A nanobody interface on 6-carboxy-5,6,7,8-tetrahydropterin synthase

The surface of 6-carboxy-5,6,7,8-tetrahydropterin synthase covered by this nanobody consisted mostly of helices, with adjoining loops, and mixed charged side chains with aromatic and aliphatic ones. All structures and binding outcomes described here were predicted by computation, and none was measured.

The target sequence was: MFRITKEFHFSASHQLTHLPPDHQCARLHGHNYVVVVELAAKELNSDGFVRDYHELKPLKDYIDGTFDHRHLNDVLDGYSTAENMAKHFYDWCHARWPEVAAVKVSETPKTWAEYRP

The starting nanobody sequence was: QVQLQESGGGLVQAGSSLRLACAATGSNFDIIDMGWYRQAPGKQRGMVAIIFNNGNEYYADSVKGRFTISRDNAKNTVYLQMNSLKPEDTATYYCHAVLFRRVGGRTRLSDYWGQGTQVTVSS

Predicted starting complex, target first:
Amino acid sequence: MFRITKEFHFSASHQLTHLPPDHQCARLHGHNYVVVVELAAKELNSDGFVRDYHELKPLKDYIDGTFDHRHLNDVLDGYSTAENMAKHFYDWCHARWPEVAAVKVSETPKTWAEYRP
Amino acid sequence: QVQLQESGGGLVQAGSSLRLACAATGSNFDIIDMGWYRQAPGKQRGMVAIIFNNGNEYYADSVKGRFTISRDNAKNTVYLQMNSLKPEDTATYYCHAVLFRRVGGRTRLSDYWGQGTQVTVSS
Repeated sequence: MFRITKEFHFSASHQLTHLPPDHQCARLHGHNYVVVVELAAKELNSDGFVRDYHELKPLKDYIDGTFDHRHLNDVLDGYSTAENMAKHFYDWCHARWPEVAAVKVSETPKTWAEYRP
Repeated sequence: QVQLQESGGGLVQAGSSLRLACAATGSNFDIIDMGWYRQAPGKQRGMVAIIFNNGNEYYADSVKGRFTISRDNAKNTVYLQMNSLKPEDTATYYCHAVLFRRVGGRTRLSDYWGQGTQVTVSS
């Protein structure tokens, strides 16, 4: 099984209003998010790739148009947790590239949430 | 609600051209991206071409130089000009859009698929 990854970045604010008011995440705050997309295949294509990295560029425009420099409460219907965002980006990516195996999202350098079906 | 309607598919010989159209109908939405996806029998659906609201266009490597995506913003319609068609281009072609919708004073990110249009390329 071959695996490749590509990393994308955006900054956004959010507020998890369903949490108790004294919880830190219940207050308005922001993060520098990292989105990592993993693609996997048992066999390489005729050029020796799982998929050429340049073909993933549409995700940058998607992020720039929908998430970057936005308040996520105005973007997402559900809670803007890293877990929900990982699934959101997985669904968007997998619809476009069937080799997409997982997406993980980071809100801080030390913490990651992954969606892998 | 928003609906997507594809048209322009058909049966053609290799080397021929086709032009697909996809019209988005409804109200209170702003398109982020629209694109074309295809699925051949026994294969997974994959991207063919995407156009973003900033005008950026992206193509799968297998169709680069042969296919061109374009849009008419006045009609909320995206087109796929398919030139130099090959038998391997045979598939059901689906239109897809990602958009922001206003619902009850809230902005909502939503996506929609068309019903599909068949393209068959004989050798």

Residues were numbered sequentially along each chain, not by an antibody convention. A script chose the edits, and each variant was built on and compared with the baseline, the best design so far. The starting binder used its framework and all three complementarity-determining regions (CDRs) to contact the target.

The first variant combined D33F, F100R and R108K. Binder Asp33 in CDR1 had formed a salt bridge with target Arg96. In CDR3, Phe100 had rested against target Thr66, Arg70 and Val75, and Arg108 had paired with target Asp77. With these edits, the binder was predicted to hold the target far less firmly. No reliable complex emerged, so the cause was uncertain, though losing an ion pair and putting a positive charge near target Arg70 may both have mattered.

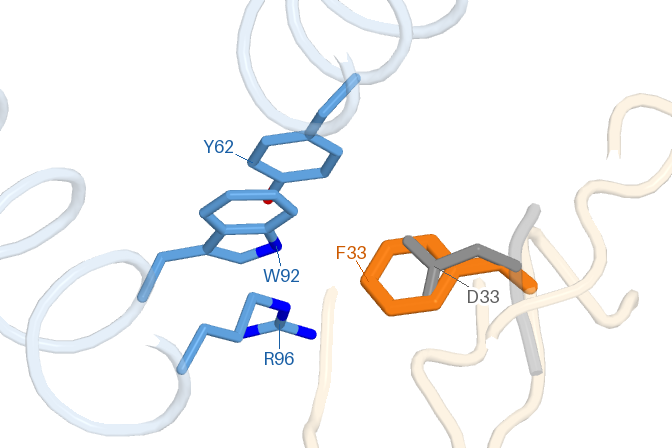
D33F beside target Tyr62, Trp92 and Arg96, with the old side chain gray, the new one orange and target residues blue. Dashes in these pictures mark polar contacts in a single prediction; the text counts only contacts that most of the models share.

The next edits were I32S, D33L and N54K. Binder Ile32 had touched target Thr66, its neighbor Asp33 had paired with target Arg96, and Asn54 in CDR2 had hydrogen-bonded to target Asp61. The set was a large loss for predicted binding. The binder could not be placed with confidence, perhaps because both CDR1 contacts were compromised together.

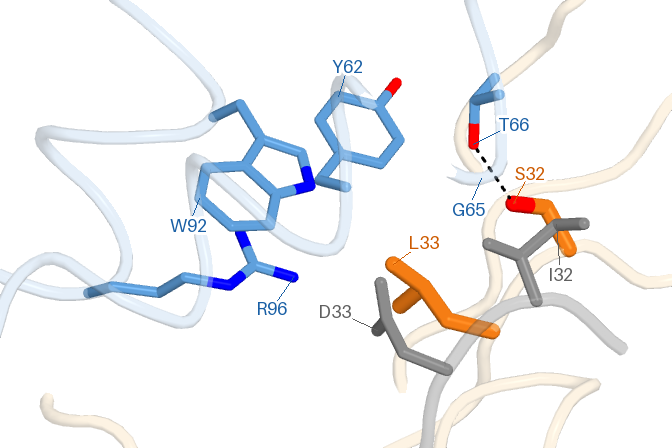
D33L and I32S with target Tyr62, Thr66, Trp92 and Arg96.

D33T alone replaced the binder's salt-bridge partner for target Arg96. This variant was predicted to bind less strongly than the baseline. Thr33 made no lasting contact, although binder Leu109 gained packing against target Tyr62. The short, neutral threonine apparently gave up the ion pair without adequate compensation.

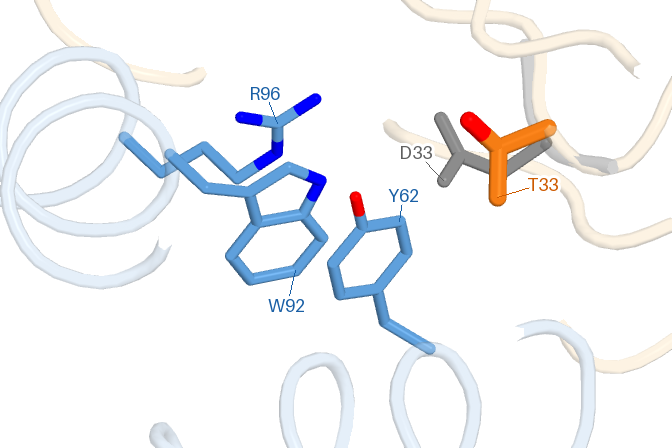
D33T with target Tyr62, Trp92 and Arg96.

D33H exchanged the same salt-bridging aspartate for histidine. With this edit, the modelled binder held the target more firmly, and it became the baseline. His33 lay against target Trp92 and hydrogen-bonded to it. Binder Leu109 also gained contact with target Phe67, while binder Val98 eased away from target Tyr62. The salt bridge was thus replaceable, probably because a polar ring could reach a partner that threonine could not.

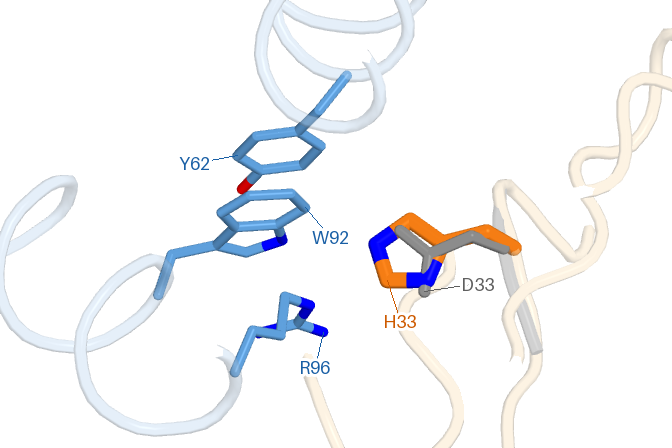
D33H with target Tyr62, Trp92 and Arg96.

F100W and L109Y enlarged two CDR3 side chains. Phe100 had covered target Thr66, Arg70 and Val75, while Leu109 had nestled against target Thr66, Phe67 and Val75, with a main-chain hydrogen bond to that valine. The pair brought a large loss in computed binding. No dependable arrangement was found, and the larger rings may have crowded their shared patch.

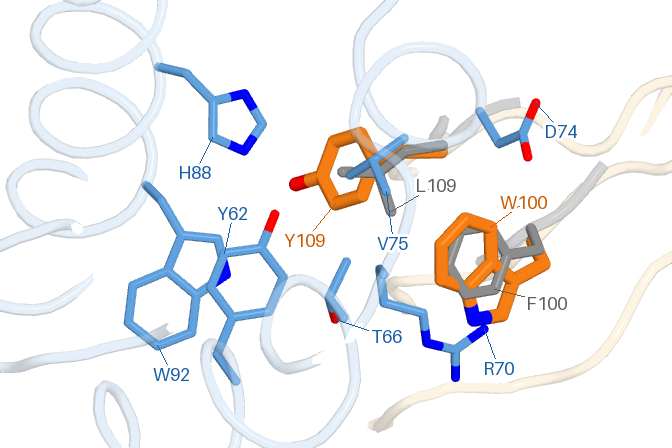
L109Y and F100W with target Tyr62, Thr66, Arg70 and Val75.

I50S, F52I and R108T came together. In CDR2, Ile50 had touched target Pro58, and Phe52 had lain across target Pro58, Asp61 and Tyr62. Binder Arg108 had engaged target Asp77 and the backbone of target Asn73. The variant was predicted to bind far less strongly than the baseline. Its placement was uncertain, but smaller side chains plausibly left the helix poorly covered, and threonine could not form a salt bridge.

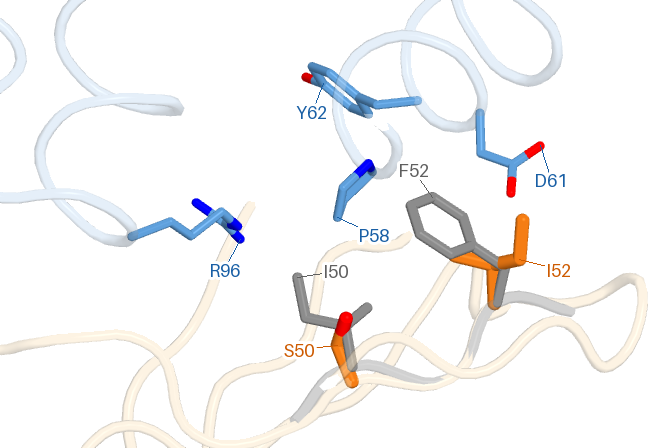
F52I and I50S, overlaid on the earlier pose, with target Pro58, Asp61 and Tyr62.

Another variant carried F52E, T107S and R108E. Binder Phe52 had covered the helix around target Asp61, while in CDR3 Thr107 had grazed target Asp74 and Arg108 had paired with target Asp77. With these edits, the binder was expected to hold the target much less firmly. No trustworthy structure resulted, though repulsion was a reasonable inference, since both glutamates replaced residues facing aspartates.

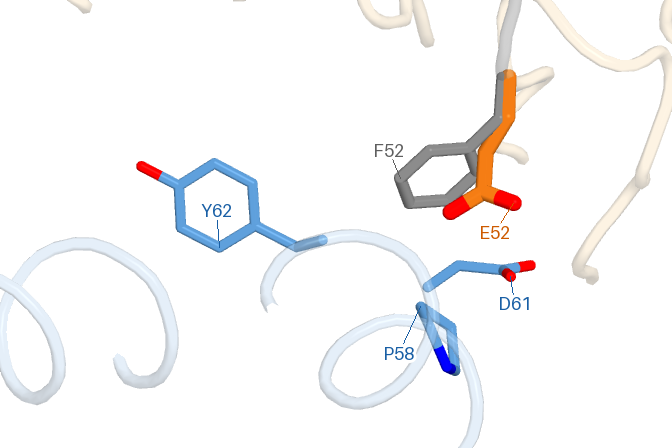
F52E, overlaid on the earlier pose, with target Pro58, Asp61 and Tyr62.

F52G and L109F changed the binder ring over target Pro58, Asp61 and Tyr62 and the binder leucine beside target Thr66, Phe67 and Val75. Together they were a large predicted loss for binding. The contacts could not be established. Removing a side chain at one patch or adding bulk at the other could have been responsible.

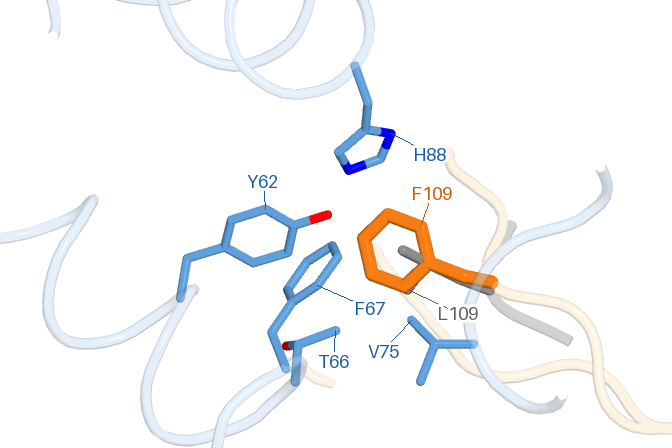
L109F, overlaid on the earlier pose, with target Thr66, Phe67 and Val75.

V98F altered a single CDR3 residue that had only brushed target Tyr62, Trp92 and Arg96. In the prediction, this variant bound far less strongly than the baseline. It had no well-defined bound position. The valine's light contact apparently did not mean that there was room for an aromatic ring.

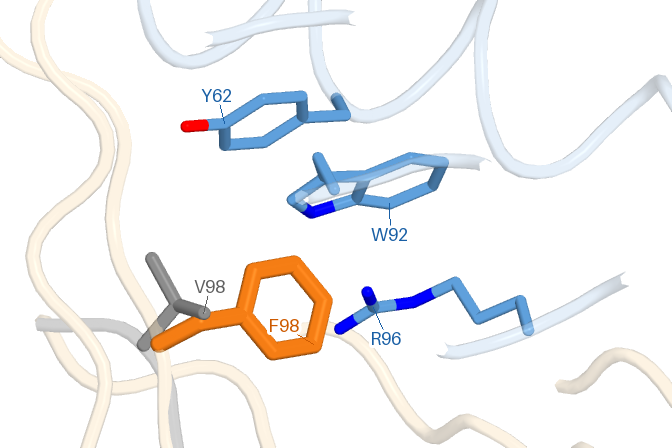
V98F, overlaid on the earlier pose, with target Tyr62, Trp92 and Arg96.

V98F then appeared with F100E, changing both that valine and the binder ring against target Thr66, Arg70 and Val75. With both edits, the binder was computed to hold the target far less firmly. No credible complex formed. Any attraction between the glutamate and target Arg70 seemed unable to rescue a design carrying V98F.

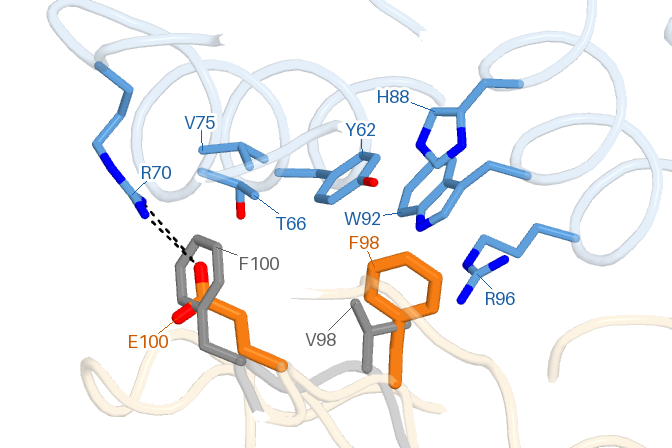
F100E and V98F with target Tyr62, Thr66, Arg70, Val75 and Trp92.

I50K, Y58M and V98W followed. Binder Ile50 had touched target Pro58, and Tyr58 in CDR2 had lain along target Lys57, Pro58 and Asp61, hydrogen-bonding to the aspartate. Binder Val98 had sat lightly by target Trp92. The combination was a large loss for modelled binding and left the geometry unresolved. Bulk at binder position 98 was again a suspect, but its effect could not be separated from the CDR2 edits.

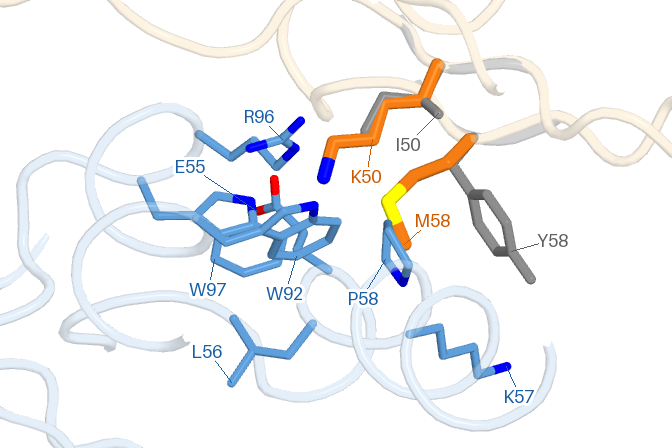
Y58M and I50K, overlaid on the earlier pose, with target Lys57, Pro58 and Arg96.

T107N and R108K changed adjacent CDR3 residues. Thr107 had skimmed target Asp74, and Arg108 had engaged target Asp77 and the backbone of target Asn73. This variant was predicted to bind more strongly than the baseline, and both edits were carried forward. Asn107 still only skimmed its neighbor, and Lys108 kept just the salt bridge. Binder Ile32 lost its packing with target Thr66, as did binder Phe100 with target Arg70. These contacts did not explain the gain.

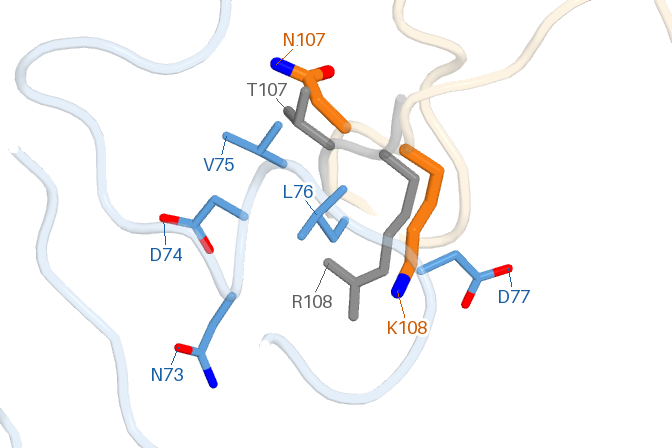
R108K and T107N with target Asn73, Asp74 and Asp77.

F52Y added a hydroxyl to the binder ring lying on target Pro58, Asp61 and Tyr62. With this edit, the binder was predicted to hold the target far less firmly. No reliable placement remained. Such sensitivity suggested a snug site with no room or hydrogen-bond partner for a polar group at the ring's tip.

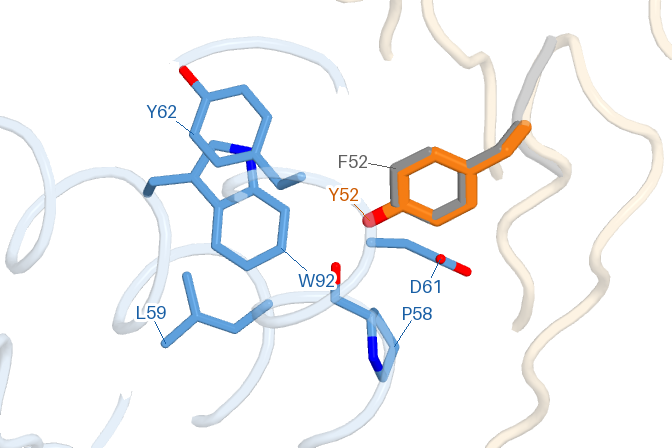
F52Y, overlaid on the earlier pose, with target Pro58, Leu59, Asp61, Tyr62 and Trp92.

N54H replaced a CDR2 asparagine that by then made only glancing contact with target Asp61. The edit was about neutral for predicted binding and was not kept. His54 hydrogen-bonded to that aspartate, which suggested that such a bond added little here, perhaps because water could serve as well.

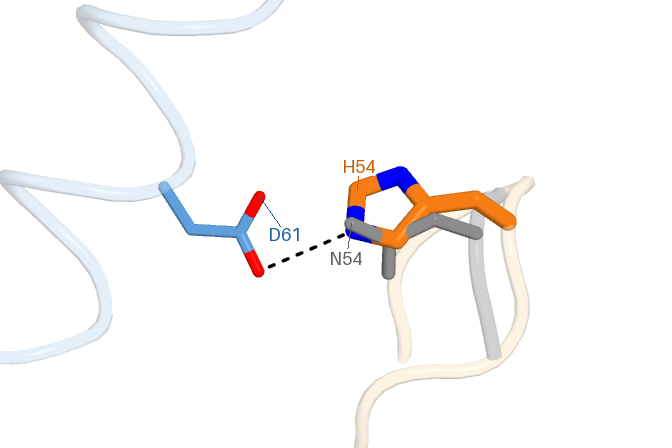
N54H with target Asp61.

I32L, F52E and Y58R were introduced together. Binder Ile32 had lightly touched target Tyr62 and Thr66, while binder Phe52 and Tyr58 had shared the surface around target Pro58 and Asp61. The variant was expected to bind much less strongly than the baseline. Its contacts were indeterminate, but exchanging both CDR2 rings for charged chains probably disrupted their packing.

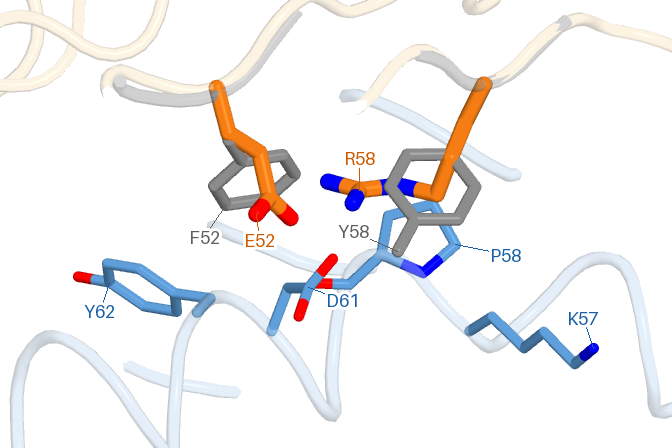
Y58R and F52E, overlaid on the earlier pose, with target Lys57, Pro58, Asp61 and Tyr62.

The next variant combined H33D, V98D and L99V. Binder His33 had bonded to target Trp92, binder Val98 had brushed target Tyr62, Trp92 and Arg96, and binder Leu99 had made no persistent contact. With these edits, the modelled binder held the target more firmly, and all three entered the baseline. Asp98 packed against target Tyr62, hydrogen-bonded to target Trp92 and formed a salt bridge with target Arg96. The restored Asp33 only grazed the target, and Val99 had no steady partner. Binder Ile32, Asn56 and Phe100 regained packing with target Thr66, Asp61 and Arg70, respectively. The small carboxylate at position 98 seemed to take over both roles previously played by position 33, although no variant isolated its contribution.

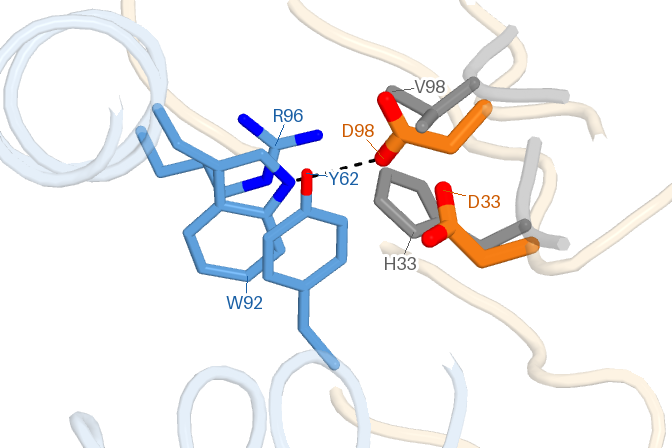
V98D and H33D with target Tyr62, Trp92 and Arg96.

F52R and N56K put positive charges in CDR2. Phe52 had covered target Pro58, Asp61 and Tyr62, and Asn56 had touched and hydrogen-bonded to that aspartate. The pair was a large loss for computed binding. Lys56 formed a salt bridge with target Asp61, but Arg52 packed against that residue alone. Although binder Tyr37 gained contact with target Ala95, binder His96, Asp98 and Phe100 lost contacts with target Arg96, Tyr62 and Val75, respectively. A new ion pair apparently could not make up for the ring's fit.

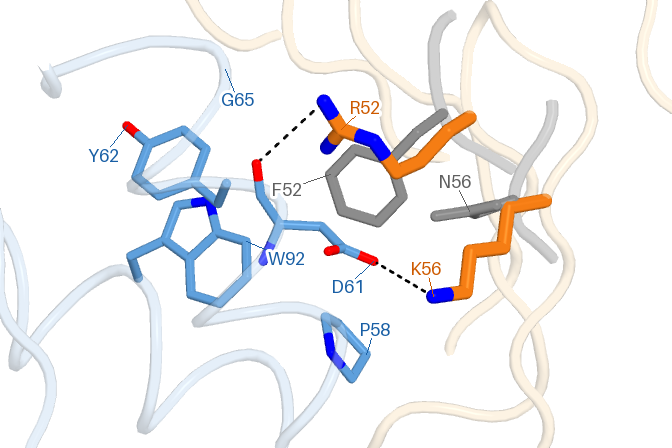
F52R and N56K with target Pro58, Asp61 and Tyr62.

R106I and L109E both lay in CDR3. Arg106 had grazed target Asn73 and Asp74, and Leu109 had occupied the patch at target Thr66, Phe67 and Val75. This variant was predicted to bind far less strongly than the baseline. The binder adopted a different pose, with Glu109 hydrogen-bonded to target His54 and Ile106 lacking a stable contact. The largely nonpolar patch probably could not accommodate a charge.

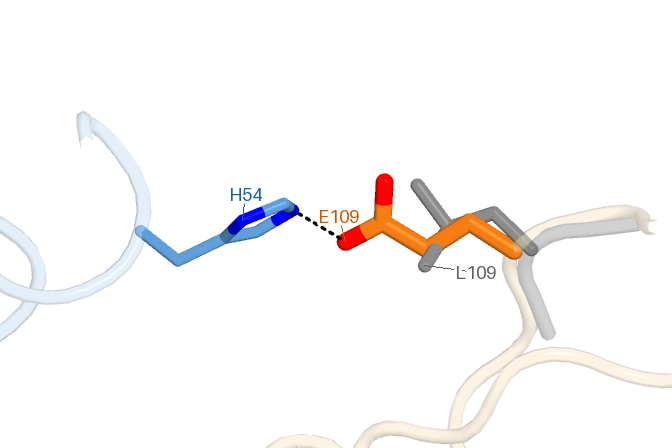
L109E with target His54, the earlier binder overlaid on the variant's pose.

The best design overall was the one produced by H33D, V98D and L99V, and it was predicted to bind far more strongly than the starting nanobody. Because position 33 had returned to aspartate, its net edits were V98D, L99V, T107N and R108K.

Its sequence was: QVQLQESGGGLVQAGSSLRLACAATGSNFDIIDMGWYRQAPGKQRGMVAIIFNNGNEYYADSVKGRFTISRDNAKNTVYLQMNSLKPEDTATYYCHADVFRRVGGRNKLSDYWGQGTQVTVSS

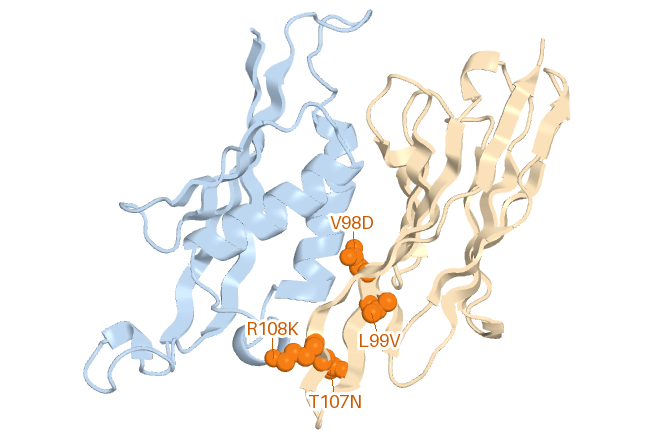
The whole final complex, with the target pale blue, the binder pale orange and side chains that differ from the start as orange spheres.

Taken together, the predictions favored two closely fitted packing patches and a polar site. At the first patch, binder Phe52, with Ile50 and Tyr58, covered the helix bearing target Pro58, Asp61 and Tyr62, while binder Asn54, Asn56 and Tyr58 hydrogen-bonded to the aspartate. At the second, binder Phe100 and Leu109 supplied hydrophobic contact with target Thr66 and Val75, though neither was edited alone. Nearby, lysine suited binder position 108, where it finally bonded to the backbone of target Asn73 and Leu76 instead of pairing with target Asp77.

At the polar site, target Trp92 and Arg96 were best served by a design with aspartate at binder position 98. While valine stood there, histidine was the best residue tried at position 33. Binder Tyr37, Met47 and His96, never edited, also held target Arg96. The predictions disfavored an aromatic ring at binder position 98 and every design that replaced Phe52, even with tyrosine. Less directly, they argued against added bulk or charge at binder positions 100 and 109, and against trading fitted hydrophobic contact for a nearby salt bridge.